Mutating a minibinder against a Burkholderia DUF7689 protein

The target is a DUF7689 domain-containing protein from Burkholderia, possibly a single domain of it. Its binding site combines a helix near the N terminus with nearby strands and loops.

Target sequence: MTFSDDEHRAVKGLFPSLADDTFKITSPRTHDYNCIAWAAGDQGNWWWPDGMNYWPDGLPLDDSIDNFVKAFEGLGYERCDSSGLEDGYEKVVIYAESSRTKHMARQLDDGCWTSKLGNLYDIRHGQPTDVDGQHYGKSQVFLRRPKANGA

Starting binder, 63 residues: MSSFSDRYTDLDLIKILLILEGRNPYFLTPEDRRMLREIKQYARENGMTTKEALKEIIDDLLN

This is the structural model for those sequences.
Amino acid sequence: MTFSDDEHRAVKGLFPSLADDTFKITSPRTHDYNCIAWAAGDQGNWWWPDGMNYWPDGLPLDDSIDNFVKAFEGLGYERCDSSGLEDGYEKVVIYAESSRTKHMARQLDDGCWTSKLGNLYDIRHGQPTDVDGQHYGKSQVFLRRPKANGA
Amino acid sequence: MSSFSDRYTDLDLIKILLILEGRNPYFLTPEDRRMLREIKQYARENGMTTKEALKEIIDDLLN
Repeated sequence: MTFSDDEHRAVKGLFPSLADDTFKITSPRTHDYNCIAWAAGDQGNWWWPDGMNYWPDGLPLDDSIDNFVKAFEGLGYERCDSSGLEDGYEKVVIYAESSRTKHMARQLDDGCWTSKLGNLYDIRHGQPTDVDGQHYGKSQVFLRRPKANGA
Repeated sequence: MSSFSDRYTDLDLIKILLILEGRNPYFLTPEDRRMLREIKQYARENGMTTKEALKEIIDDLLN
């Protein structure tokens, strides 16, 4: 799928740390799922702890970092120390501002990352910090789980 | 990143918004002009600048 130079420049305008050699728009715009669902591998729902979107049963309805950690622990994730590739594992990262979760990204097989930009595109980006800033706060909590197909 | 708002004019933000909405930033249709009027009206009603309203709309798209 090919996207115009205008679209790439617009996204780089929102996230100036995106690097030309790794940044790519990788989907059409869609409202079908948000960044949290995308990180969880769900392309059919929005996830948010607001009482209106999907959120795992038994977890609180707040945007604390710990709540998002617990949601992903329920998917088999555990906290880890870094964004680096680890054989046999897949990773996600939580972005936050003032201890409030703003975004999540998912690691790709080559060590790059993918983010869903809300109601817009999926993108590929080289590292978690490429989308740090005003919109999503700071990438700060990493989680990993064993890949299901690596066995 | 802290300078996002400082580096963009209203026109720059309008072009970004049109691109992100899948519209032509170089040739405004009547629908585009109505949308821009509605954004300006929203800004006035809420005591904010047009730039501030545009940033809110872009943030809504991202979240």

All structures and binding outcomes here are computational estimates, and none has been measured.

In the starting model, binder I19, L20, I58, L61 and L62 cover a hydrophobic patch formed by target A10, L14, F15, L120 and Y136. The end of the binder's third helix makes backbone hydrogen bonds with target G118 and N119. Each mutant is made from, and compared with, the working design, meaning the best binder so far. Mutations are always in the binder.

Y8P with L62E presumably makes the binder far inferior to the working design. Y8 had rested on target G13, and L62 against target L14, F15, H135 and Y136, but the mutant cannot be placed reliably. Burying a charge among these side chains is probably costly, though the proline may contribute.

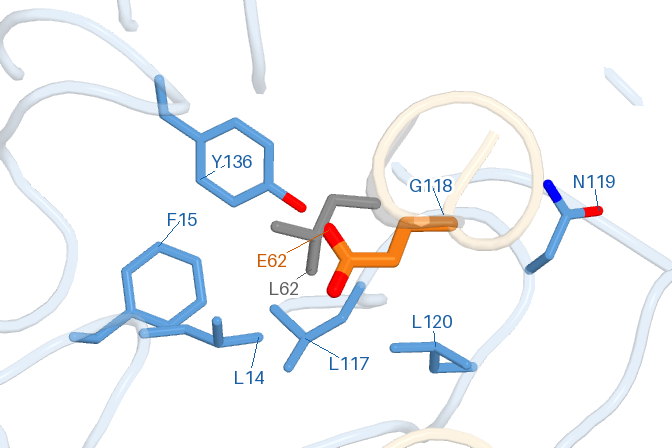
L62E is laid onto the earlier pose near target L14, F15 and Y136, with the old side chain gray, the new one orange and target residues blue. These views use one predicted model apiece and draw its polar contacts as dashes; the text counts only contacts that most of the models share.

With E21L, predicted affinity roughly matches the working design's. Glutamate and leucine alike only graze target R29 from the first helix, so the added hydrophobic surface seems to have little to cover.

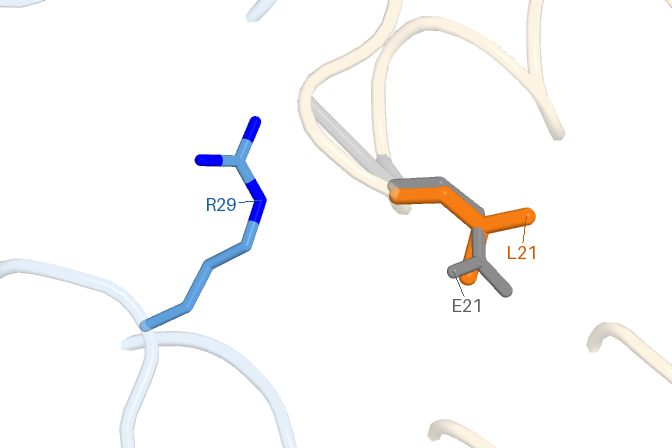
E21L is shown beside target R29.

For E38Q, modelled binding stays about where it was. Neither side chain at this second-helix position keeps contact with the target, which probably explains why removing the charge matters little.

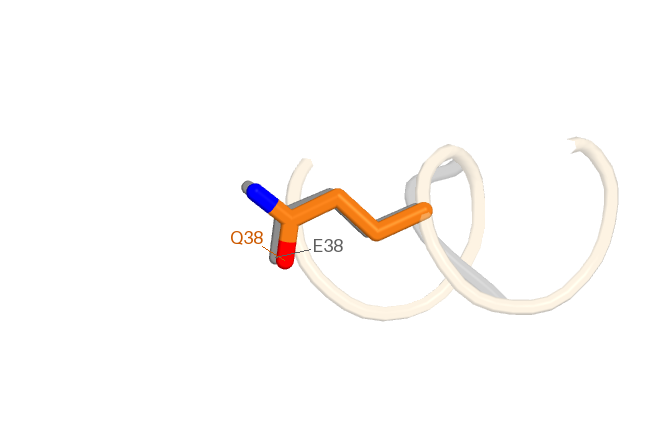
E38Q is shown with no target residue close enough to draw.

The binder with D60R and L61F is predicted to be far weaker. R60 loses the backbone hydrogen bond that D60 made to target N119, while F61 keeps leucine's contacts with target N119 and L120. Elsewhere, binder F4 comes off target G13, and binder L20 off target A10. The bulkier ring or the reversed charge may disturb how the third helix sits.

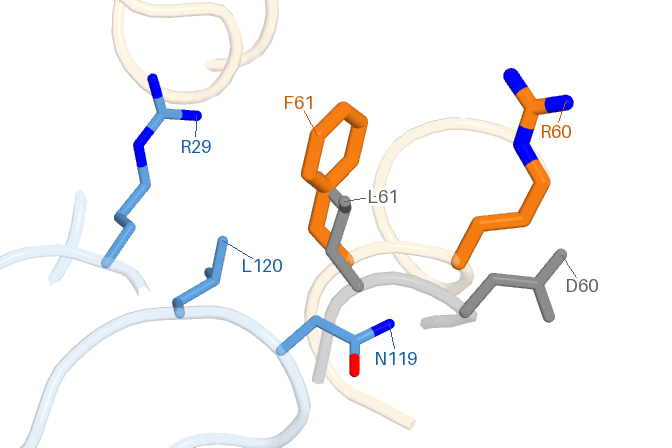
L61F and D60R are shown with target R29, N119 and L120.

The computed change in binding for L20K with G22K is a large decrease. L20 had packed from the first helix against target A10, L14 and L120, and loop residue G22 had brushed target R29. Neither lysine holds a contact. The binder shifts, bringing its D10 onto target L120 and its I14 onto target A10, while its F4 and Y8 leave target G13. A charge facing the hydrophobic patch is a plausible cause, although L20K is not tested alone.

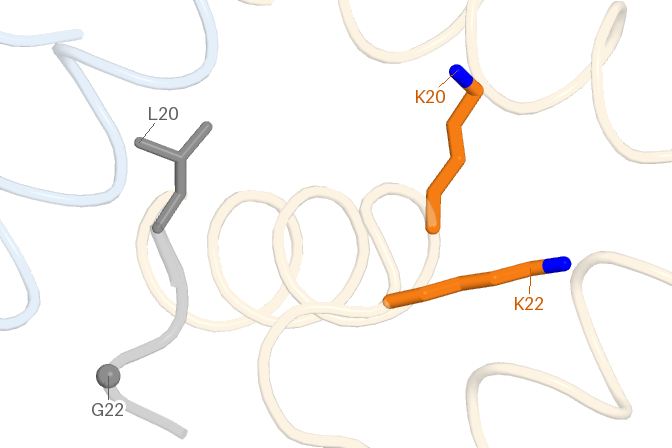
L20K and G22K are shown with the old binder laid onto the new pose and no target residue close enough to draw.

L20V with L62A brings a large predicted loss in complex formation. Both leucines had met target L14, and the mutant has no dependable pose. The replacements are nonpolar but smaller, suggesting that at least one of these positions needs leucine's reach.

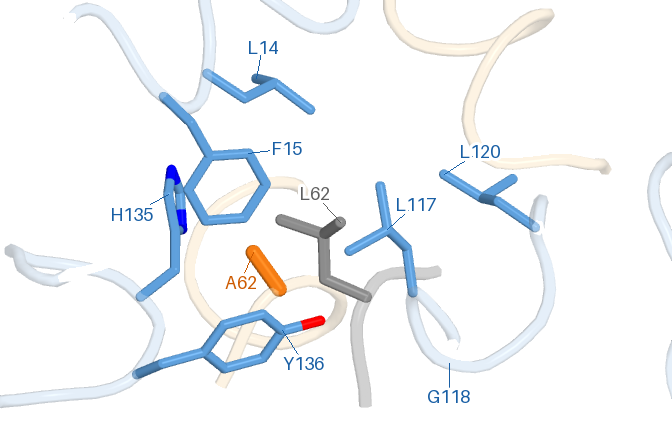
L62A is laid onto the earlier pose near target L14, F15 and Y136.

I19T with K55D is expected to make the binder superior to the working design. T19 keeps isoleucine's packing on target D6, E7 and A10, and its backbone gains a hydrogen bond to target R29. In the third helix, D55 hydrogen-bonds to target Q134, where lysine had no lasting contact. Binder F4 also picks up target H135, while binder Y8 loosens from target G13. A small polar residue may suit the target's acidic edge, but either mutation could account for the gain. Both are carried forward.

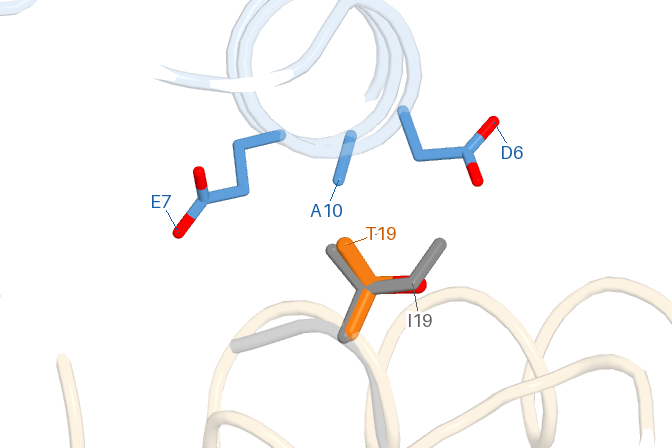
I19T is shown against target D6, E7 and A10.

With S3R and N63H, predicted affinity increases. R3, like the serine, only skims target Q134. At the binder's C terminus, N63 had made glancing contacts, whereas H63 packs against target H135 and Y136 and hydrogen-bonds to the H135 backbone. This points to the histidine ring, though the mutations are not separated. Both join the working design.

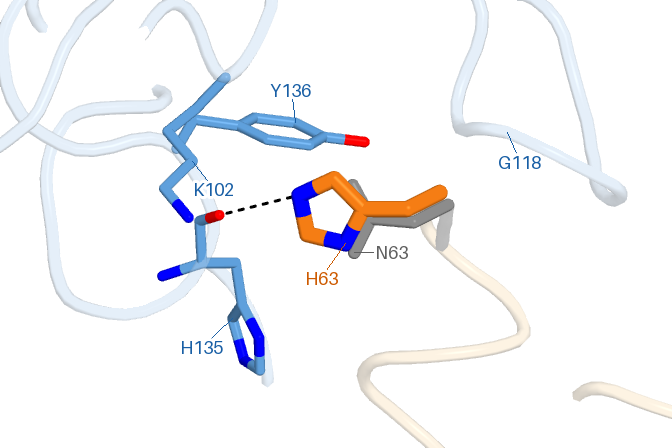
N63H is shown with target K102, G118, H135 and Y136.

For L62F, modelled binding gets much worse. The ring still meets target L14, F15 and Y136 and adds L117 and L120, but the packing on target H135 and the backbone bond with target G118 disappear. Binder L61 also loses a hydrogen bond to target N119, and binder T19 leaves target A10. Phenylalanine seems too bulky to sit here with the neighbouring backbones properly paired.

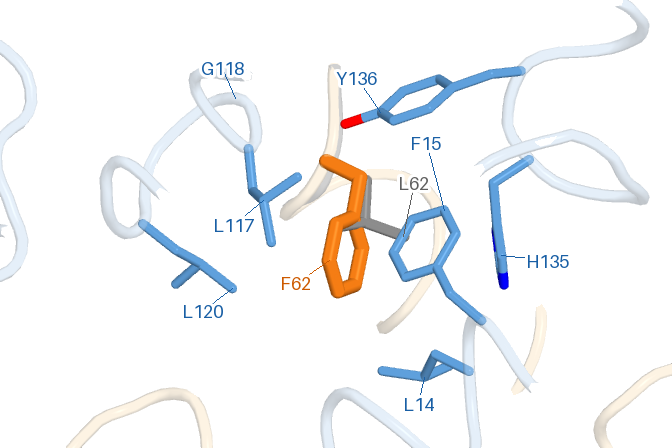
L62F is shown among target L14, F15, L117, G118, L120, H135 and Y136.

The binder with F4M and D59S is predicted to be comparable to the working design. In the N-terminal loop, M4 gives up target G13 but lies against target L14 and H135 and keeps its backbone bond to target Q134. S59 loses aspartate's hydrogen bond to target H135. New packing by binder R3, R7 and L62, on target Q134, P16 and L117 respectively, may offset these losses. Neither mutation is kept.

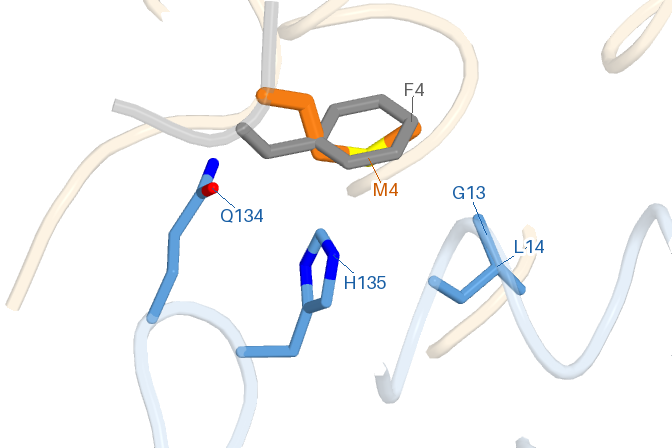
F4M is shown with target G13, L14, Q134 and H135.

The computed change in binding for Y26W is essentially none. Tryptophan preserves this loop residue's hydrogen bond to target D6 but loses the packing against it. Either hydrogen-bond donor appears adequate, and Y26 stays.

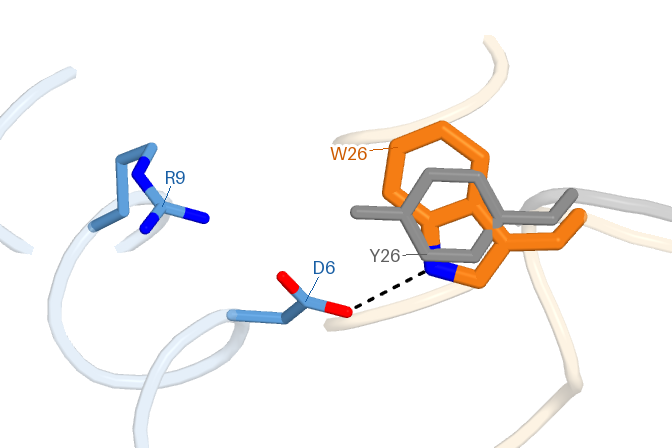
Y26W is shown beside target D6 and R9.

G22Q with L62S brings a large predicted loss in complex formation. No trustworthy pose emerges. G22 had hardly touched target R29, so suspicion falls on placing a small polar serine where leucine met target L14, F15 and Y136. Losing the loop glycine's flexibility could also matter.

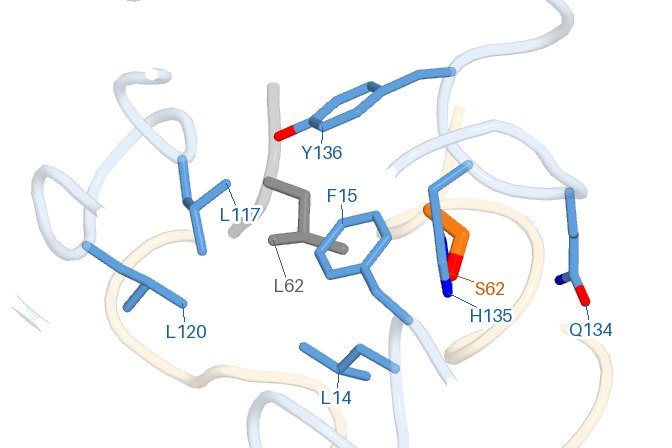
L62S is laid onto the earlier pose near target L14, F15 and Y136.

H63Q presumably leaves the binder on par with the working design. Glutamine gives up histidine's hold on target H135 and Y136, and backbone bonds from binder L61 to target N119 and binder L62 to target G118 are lost. Binder R3 settles onto target Q134, but the contacts do not fully explain the even result. H63 stays.

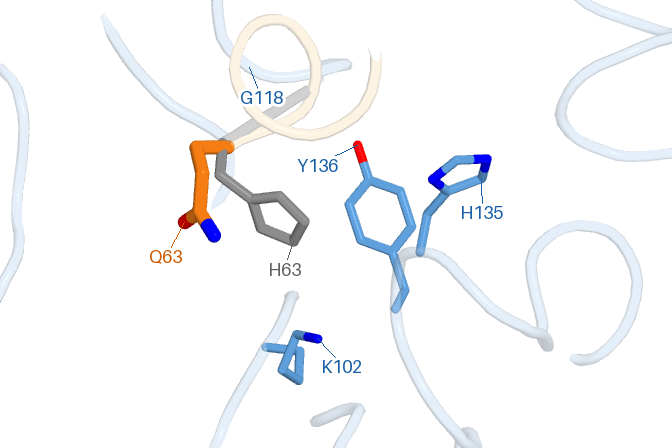
H63Q is shown with target K102, G118, H135 and Y136.

With D59S alone, predicted affinity is about level with the working design's. The hydrogen bond to target H135 goes, as do binder T19's packing on target A10 and a bond from binder L61 to target N119, while binder R3 gains target Q134. The aspartate's bond appears dispensable, perhaps because water can replace it. The mutation is not adopted.

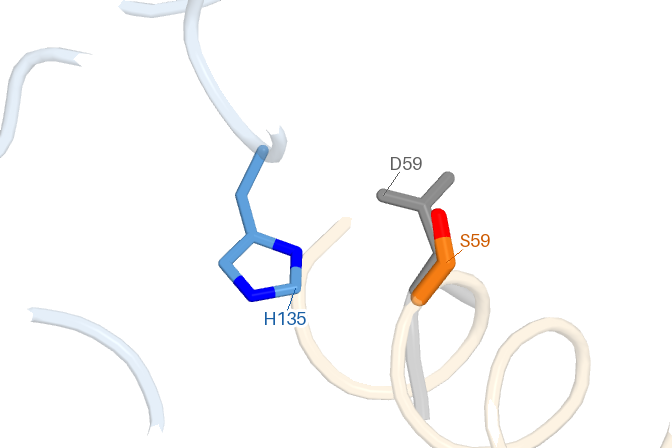
D59S is shown beside target H135.

For L61I, modelled binding gets worse. Isoleucine still packs on target L120 and pairs with the backbone of target N119, but lacks leucine's additional backbone bond to that asparagine. Binder R3 again gains target Q134. Branching next to the backbone may fit this helix end less well, and L61 stays.

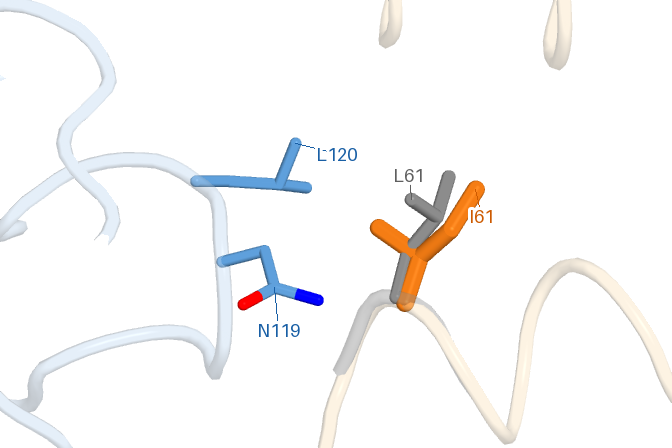
L61I is shown with target N119 and L120.

The binder with Y8F is predicted to be stronger than the working design. Tyrosine only brushed target G13, whereas phenylalanine packs against it, and neighbouring binder R7 now rests on target P16. Removing the hydroxyl plausibly lets the ring settle on the surface that glycine leaves open. Y8F is carried forward.

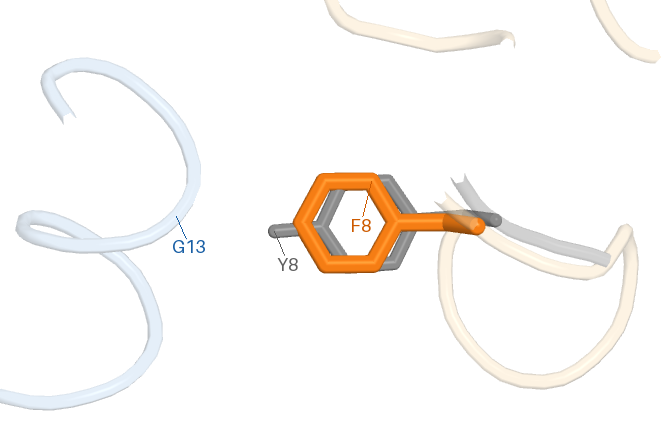
Y8F is shown against target G13.

The computed change in binding for H63Q, now made alongside F8, is a decrease. Histidine's packing on target H135 and Y136 and its bond to the H135 backbone give way to fleeting touches on target W46, G118 and H135. Since the same mutation was neutral earlier, the ring's value may depend on the rest of the binder, though the contacts do not show why. H63 is retained.

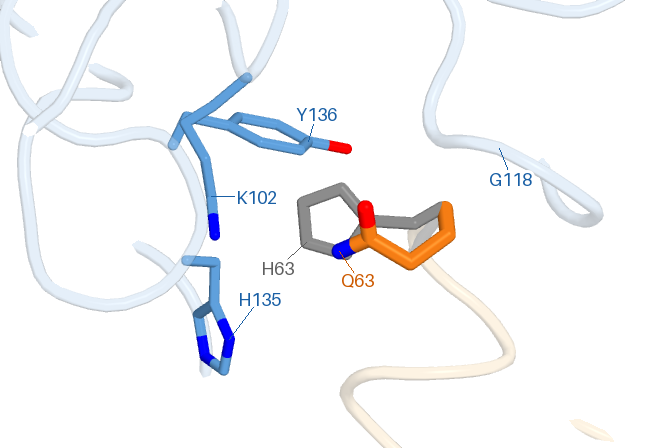
H63Q is shown near target K102, G118, H135 and Y136.

The best design overall carries S3R, Y8F, I19T, K55D and N63H. It is predicted to bind far better than the starting binder, and its interface is modelled with confidence.

Final sequence: MSRFSDRFTDLDLIKILLTLEGRNPYFLTPEDRRMLREIKQYARENGMTTKEALDEIIDDLLH

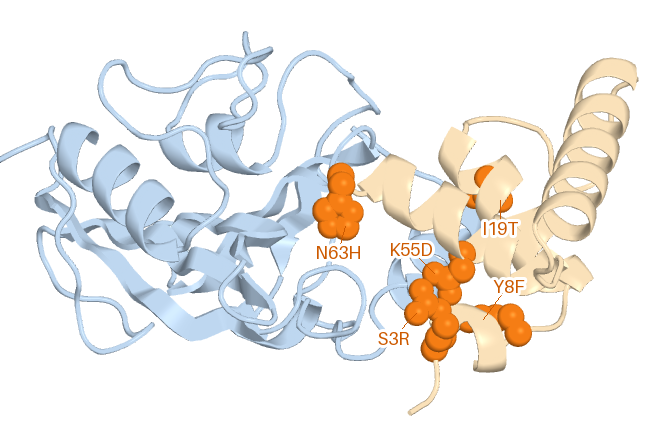
The final complex is shown with the target pale blue, the binder pale orange and the side chains that differ from the start as orange spheres.

The predictions favor a binder that covers the target's hydrophobic patch with closely fitting aliphatic side chains: L62 against target L14, F15, H135 and Y136, L61 on target L120, and L20 on target A10 and L120, with the untested I58 on target L14. The backbone at binder positions 61 and 62 should stay paired with target N119 and G118.

Around that core, they favor phenylalanine at binder position 8 over target G13 and, less consistently, histidine at 63 against target H135 and Y136. Binder T19 at the acidic edge and D55 beside target Q134 are favored as a pair. Binder positions 4, 21, 26, 38 and 59 tolerate the mutations tried. The clearest things to avoid are phenylalanine at 62 and isoleucine at 61. Paired mutations also argue against small or charged residues at 20 and 62, and against combining arginine at 60 with phenylalanine at 61.